An arginine-rich surface poses an awkward chemical problem: its side chains are long, mobile and positively charged, and covering them means displacing the water that stabilizes them. The site considered here, on small ribosomal subunit protein bS20, is such a surface, made of basic helices and a loop bearing leucine and histidine. All structures and outcomes are computed rather than measured, with the effect of each mutation inferred from a predicted complex.

Target sequence: MPAKKAGRQAVKRAQRNRSARTETRTIVGRANRSLAAGDADTARPAVMSAVRILDRAVRKGLLHKNNVARRKSRMMAKLVRLEQSIAEA

Starting minibinder, 69 residues: MIEELAKQTKELGIKGAKAKTSDEKITTVFEIDYVLNPLGDEQKKNPGSKKVAGMIDFLDDLFDILMNQ

The binder meets the target mainly through its second and third helices. Each mutant is made from, and compared with, the best design so far.

## D60Y

The D60Y mutation severely compromises predicted affinity for the target. Asp60, on binder helix 3, lies against target Arg70 and Arg74 and forms salt bridges with both. The mutant cannot be placed reliably on the target, plausibly because a bulky neutral ring replaces a compact charge beside the arginines. Asp60 stays.

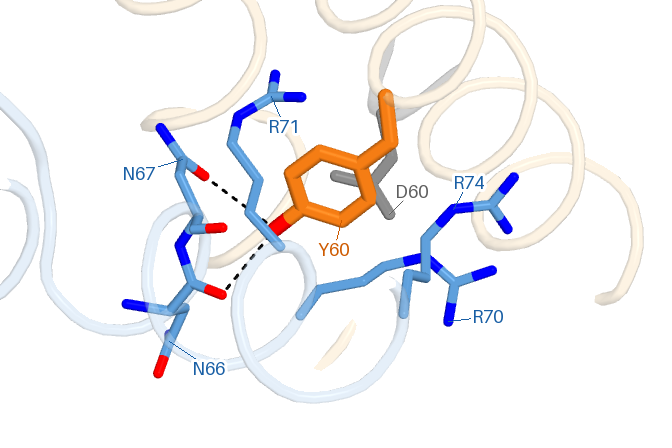
D60Y is shown with the old side chain in gray, the new one in orange, and target residues, including Arg70, Arg71 and Arg74, in blue. Here and below, any dashes link polar atoms that lie close in one sampled model; the text goes by what most predictions agree on, which may be fewer bonds.

## N68H

N68H leaves predicted binding essentially where it was. Binder Asn68, at the end of helix 3, hydrogen-bonds to target Asn32. Histidine instead rests against target Asn32 and Arg33, with a backbone hydrogen bond to the latter. Elsewhere, binder Ile26 gains contact with target Thr22, while binder Asp60 loses its bridge to target Arg74. These changes may cancel, and Asn68 is retained.

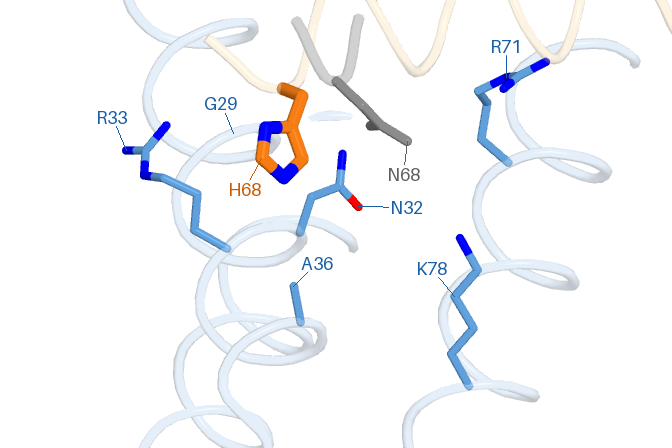
N68H is shown with nearby target residues, including Asn32 and Arg33.

## F30Y

The F30Y variant's modelled engagement with the target remains steady. On binder helix 2, either ring sits against target Arg21, Leu62 and Leu63. The added hydroxyl appears to be tolerated without contributing, and the design keeps Phe30.

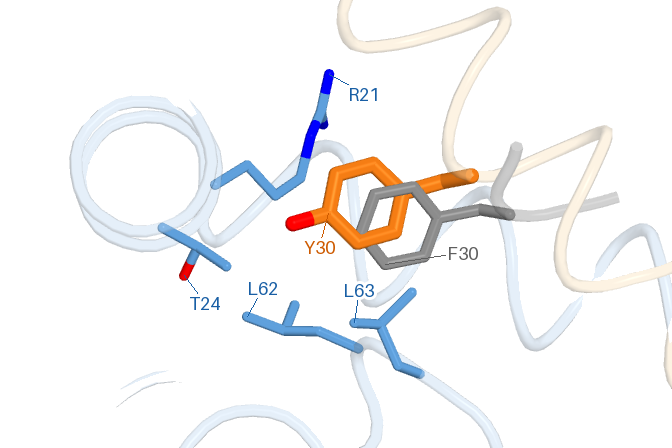
F30Y is shown among target Arg21, Thr24, Leu62 and Leu63.

## D33S

The D33S mutation lowers predicted affinity. Asp33, on binder helix 2, lies against target Leu63 and His64 and hydrogen-bonds to Asn67 and to both the backbone and side chain of His64. Serine, shorter and uncharged, probably cannot sustain this network, and the mutant has no dependable docking position. It is set aside.

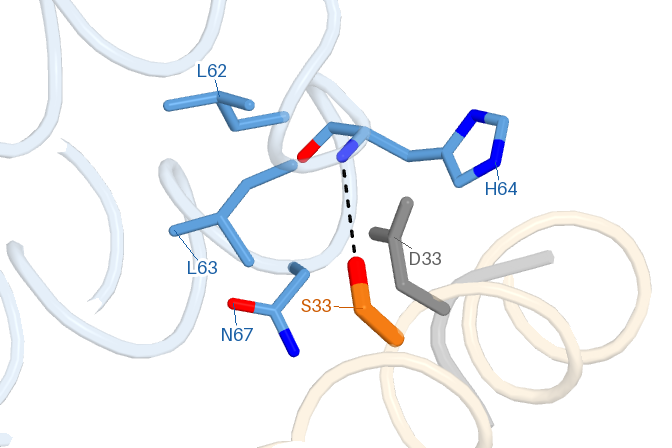
D33S is shown beside target Leu62, Leu63, His64 and Asn67.

## F63Q/D64E

Together, F63Q/D64E pushes predicted binding sharply upward. On binder helix 3, Phe63 lies against target Leu63 and Arg71, whereas Gln63 hydrogen-bonds to that arginine. Binder Glu64 keeps the salt bridges that aspartate makes with target Arg71 and Arg74 and, being a methylene longer, also reaches Lys78.

Helix 2 adjusts as well: binder Ile26, Phe30 and Asp33 gain contacts with target Thr22, Thr24 and Asn67, respectively, although Asp33 no longer nestles against target His64. Polar groups with sufficient reach seem to suit this basic patch, but this mutant alone cannot apportion the credit. It becomes the best design so far.

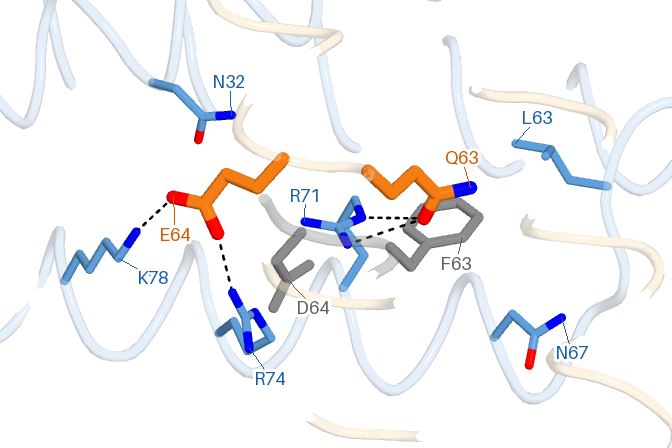
F63Q/D64E is shown with target residues including Leu63, Arg71, Arg74 and Lys78.

## I26V

The I26V variant's engagement with the target is predicted to intensify. On binder helix 2, valine touches the same target residues as isoleucine: Arg21, Thr22 and Arg25. The smaller side chain may fit more easily between the arginines, but the contacts do not explain the gain. Val26 is carried forward.

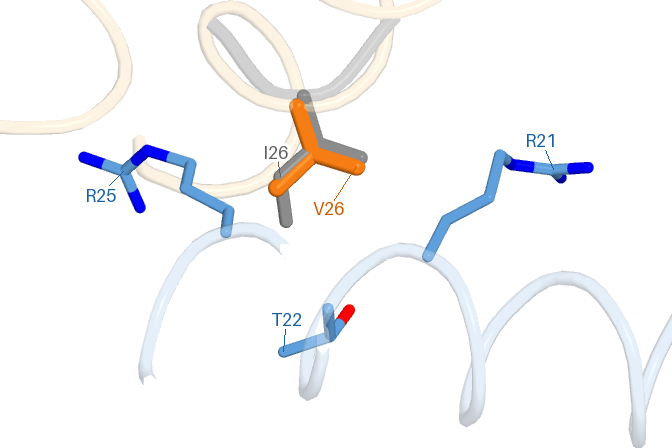
I26V is shown against target Arg21, Thr22 and Arg25.

## D61N

The D61N mutation spares predicted affinity. The salt bridge from binder Asp61, on helix 3, to target Arg74 becomes a hydrogen bond. A neutral partner may suffice because binder Glu64 also pairs with this arginine. With no advantage to the change, Asp61 remains.

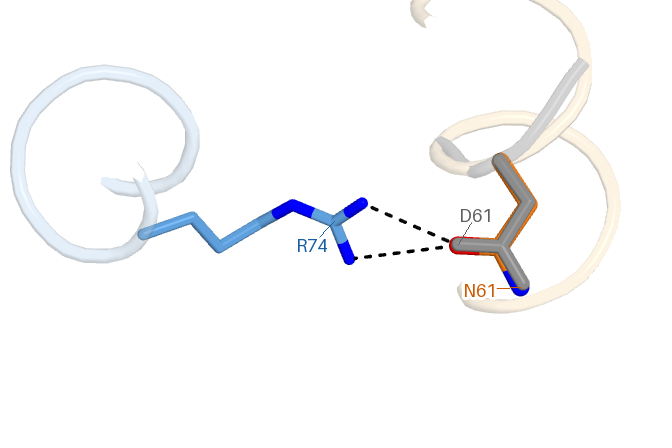
D61N is shown next to target Arg74.

## E64D

E64D pushes computed binding downward. Restoring aspartate to the binder preserves the bridges to target Arg71 and Arg74 but forfeits the one to Lys78. Binder Asp60 also loses a bridge it now makes to target Arg71, while binder Gln63 settles against that arginine. This reversion isolates a benefit of Glu64, probably its reach, and the glutamate is kept.

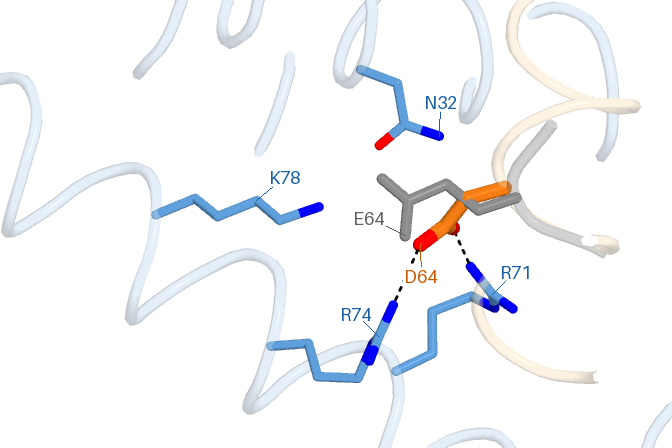
E64D is shown with target Asn32, Arg71, Arg74 and Lys78.

## D33S/L66A

The D33S/L66A variant's predicted engagement fades markedly. The binder docks differently, with Ser33 hydrogen-bonding to target Asp55 and Lys72, far from reproducing the aspartate's network at His64 and Asn67. On binder helix 3, Leu66 makes a backbone hydrogen bond to target Arg25, whereas Ala66 has no persistent partner. D33S is already unfavorable alone in an earlier background, but the share due to L66A is unresolved. Neither is adopted.

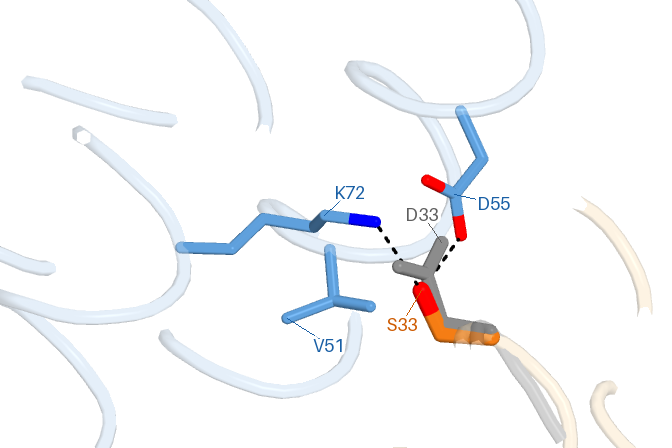
D33S is shown near target Val51, Asp55 and Lys72, with the old binder superimposed on the new pose.

## D33N/L66D

The D33N/L66D mutations greatly compromise predicted affinity. No reliable arrangement of the complex emerges, so new contacts cannot be assigned. At binder position 33, asparagine preserves size but removes the charge and swaps an acceptor for a donor, which may disrupt bonding to target His64 and Asn67. At binder position 66, aspartate favors a helix less than leucine does. Either could contribute, and both are dropped.

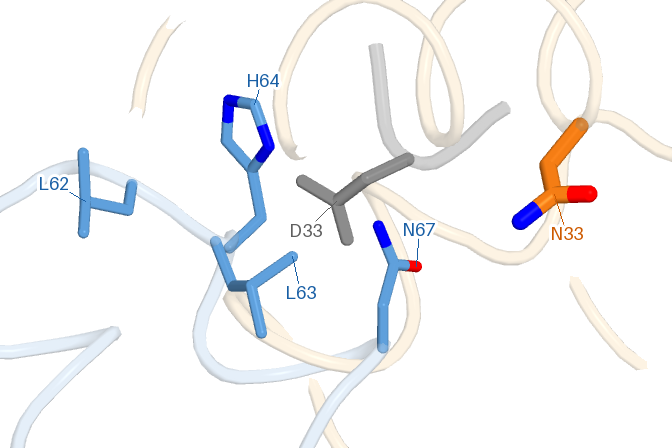
D33N is shown near target Leu62, Leu63, His64 and Asn67, with the mutant superimposed on the earlier design's pose.

## I56Y

I56Y drives modelled binding steeply downward. Ile56, on binder helix 3, rests against target Arg70, whereas tyrosine only grazes Arg70 and Asn67. Along the helix, binder Asp60 and Met67 lose packing with target Arg70 and Arg71, respectively, and a bridge to target Arg74 passes from binder Asp61 to Asp60. The large ring may disturb how the whole helix sits, and Ile56 stays.

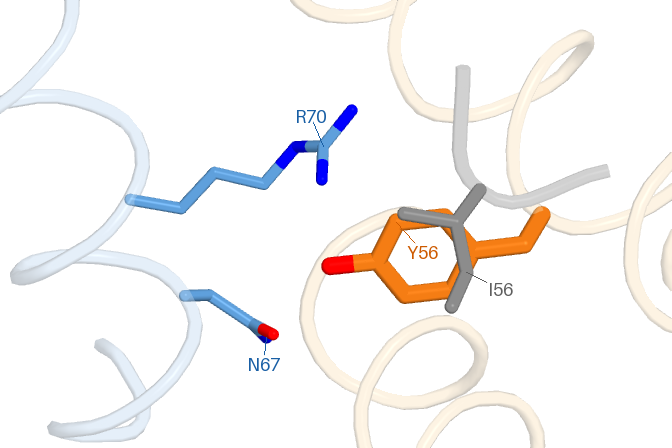
I56Y is shown beside target Asn67 and Arg70.

## M67L

The M67L variant's engagement with the target is expected to weaken. Both side chains, on binder helix 3, contact target Arg25, Val28 and Arg71, so the contacts leave the loss unexplained. Flexible, unbranched methionine may simply conform better to this surface, and it is retained.

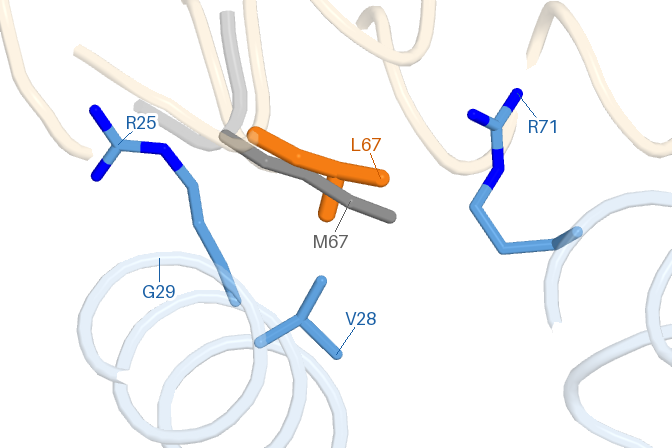
M67L is shown with target Arg25, Val28, Gly29 and Arg71.

## V29I/E64D

The V29I/E64D mutations reduce predicted affinity. On binder helix 2, Ile29 lies against target Arg25, which valine only brushes. Binder Asp64 again falls short of target Lys78, and binder Asp60 switches a bridge from target Arg71 to Arg74. The outcome resembles that of E64D alone, suggesting that the extra packing does not compensate for the shorter acid. Neither is kept.

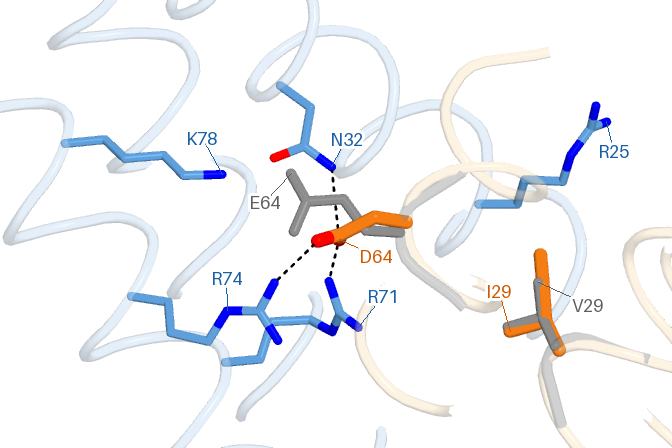
V29I/E64D is shown with target residues including Arg25, Arg71, Arg74 and Lys78.

## V26I/N37G

In combination, V26I/N37G sends predicted binding far lower. Binder Ile26 keeps valine's contact with target Arg25 but here loses Arg21 and Thr22. Further along helix 2, binder Asn37 packs against and hydrogen-bonds to target His64, which glycine scarcely reaches. Glycine may also loosen the helix, but because V26I undoes a favorable change, the loss cannot be assigned to N37G alone. Val26 and Asn37 remain.

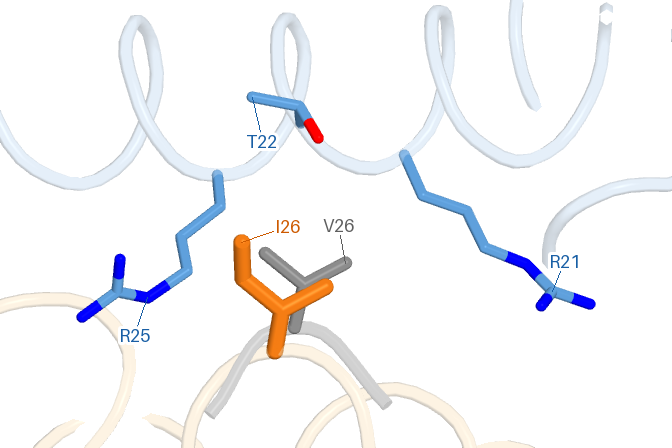
V26I is shown with target Arg21, Thr22 and Arg25.

## F30A

The F30A variant's modelled engagement falls steeply. In the best design so far, binder Phe30 spans target Arg21, Thr24, Leu62 and Leu63. A methyl group presumably leaves most of this patch uncovered, and the mutant finds no convincing position on the target. It is discarded.

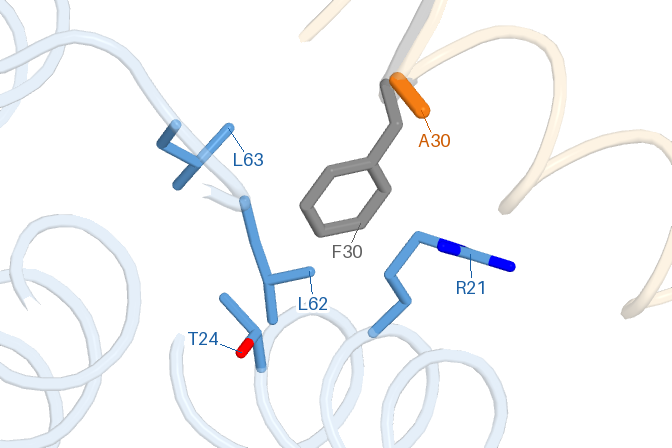
F30A is shown with target Arg21, Thr24, Leu62 and Leu63, the mutant being overlaid on the earlier design's pose.

## F30I

The F30I mutation strongly compromises computed affinity. Although isoleucine is hydrophobic and larger than alanine, the binder's placement is again uncertain. Since tyrosine is tolerated in the starting design, the patch around target Leu62 and Leu63 appears to need the breadth and flatness of an aromatic ring. Binder Phe30 is kept.

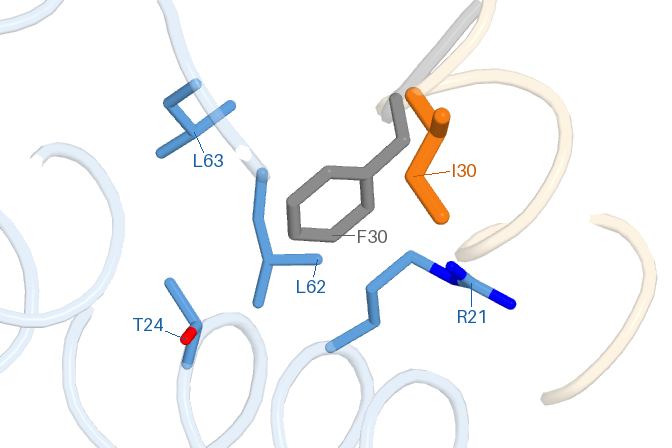
F30I is overlaid on the earlier design's pose, beside target Arg21, Thr24, Leu62 and Leu63.

## P38K

P38K pushes predicted binding upward. Neither residue at this position on binder helix 2 contacts the target consistently, and binder Asp33 and Met67 even lose packing with target Asn67 and Arg71, respectively. The contacts therefore do not account for the gain. Proline lacks the backbone amide hydrogen used in helical bonding, so replacing it may steady the helix that presents binder Asp33 and Asn37. Lys38 is adopted.

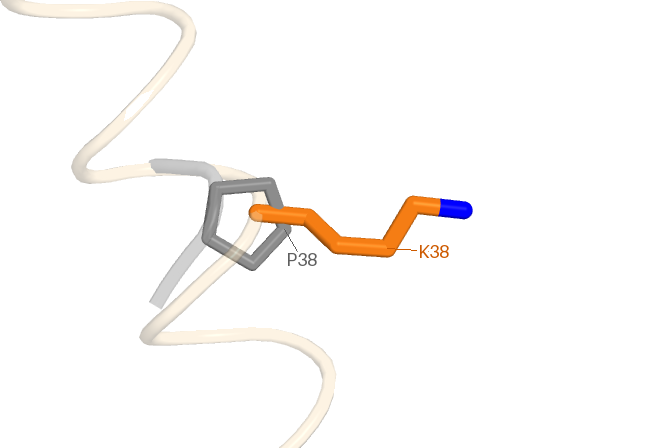
P38K is shown on the binder, with no target residue near enough to be drawn.

## The best design and what the target favors

The best design overall carries I26V/P38K/F63Q/D64E. It is predicted to bind far better than the starting design, and its interface is modelled with confidence.

Final sequence: MIEELAKQTKELGIKGAKAKTSDEKVTTVFEIDYVLNKLGDEQKKNPGSKKVAGMIDFLDDLQEILMNQ

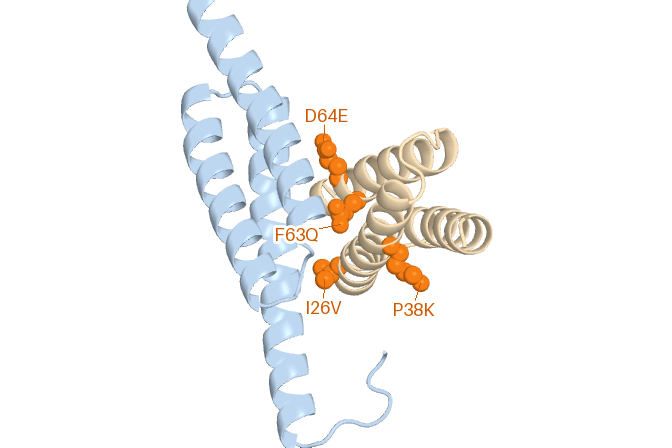
The final complex is shown with the target in pale blue, the binder in pale orange, and side chains that differ from the start as orange spheres.

On binder helix 2, the predictions favor an aromatic ring at position 30 against target Leu62 and Leu63, and aspartate at 33 to bond with target His64 and Asn67. Valine is preferred to isoleucine at 26, and Asn37 supplies a further bond to target His64, although its value is not isolated. Lysine is preferred to proline at 38, perhaps for the sake of the helix.

On binder helix 3, they favor acids facing the target's basic cluster: aspartate at 60 beside Arg70, and glutamate at 64 to span Arg71, Arg74 and Lys78. Glutamine at 63 accompanies these in the best design, while position 61 accepts either an acid or its amide. Isoleucine at 56 and methionine at 67 each outperform the replacement tried.

The predictions disfavor tyrosine at binder positions 56 and 60, a shorter acid at 64, loss of the aspartate at 33, and non-aromatic side chains at 30. Overall, they favor carboxylates that reach the target's charges and hydrogen-bond donors, arranged around a well-fitted aromatic contact.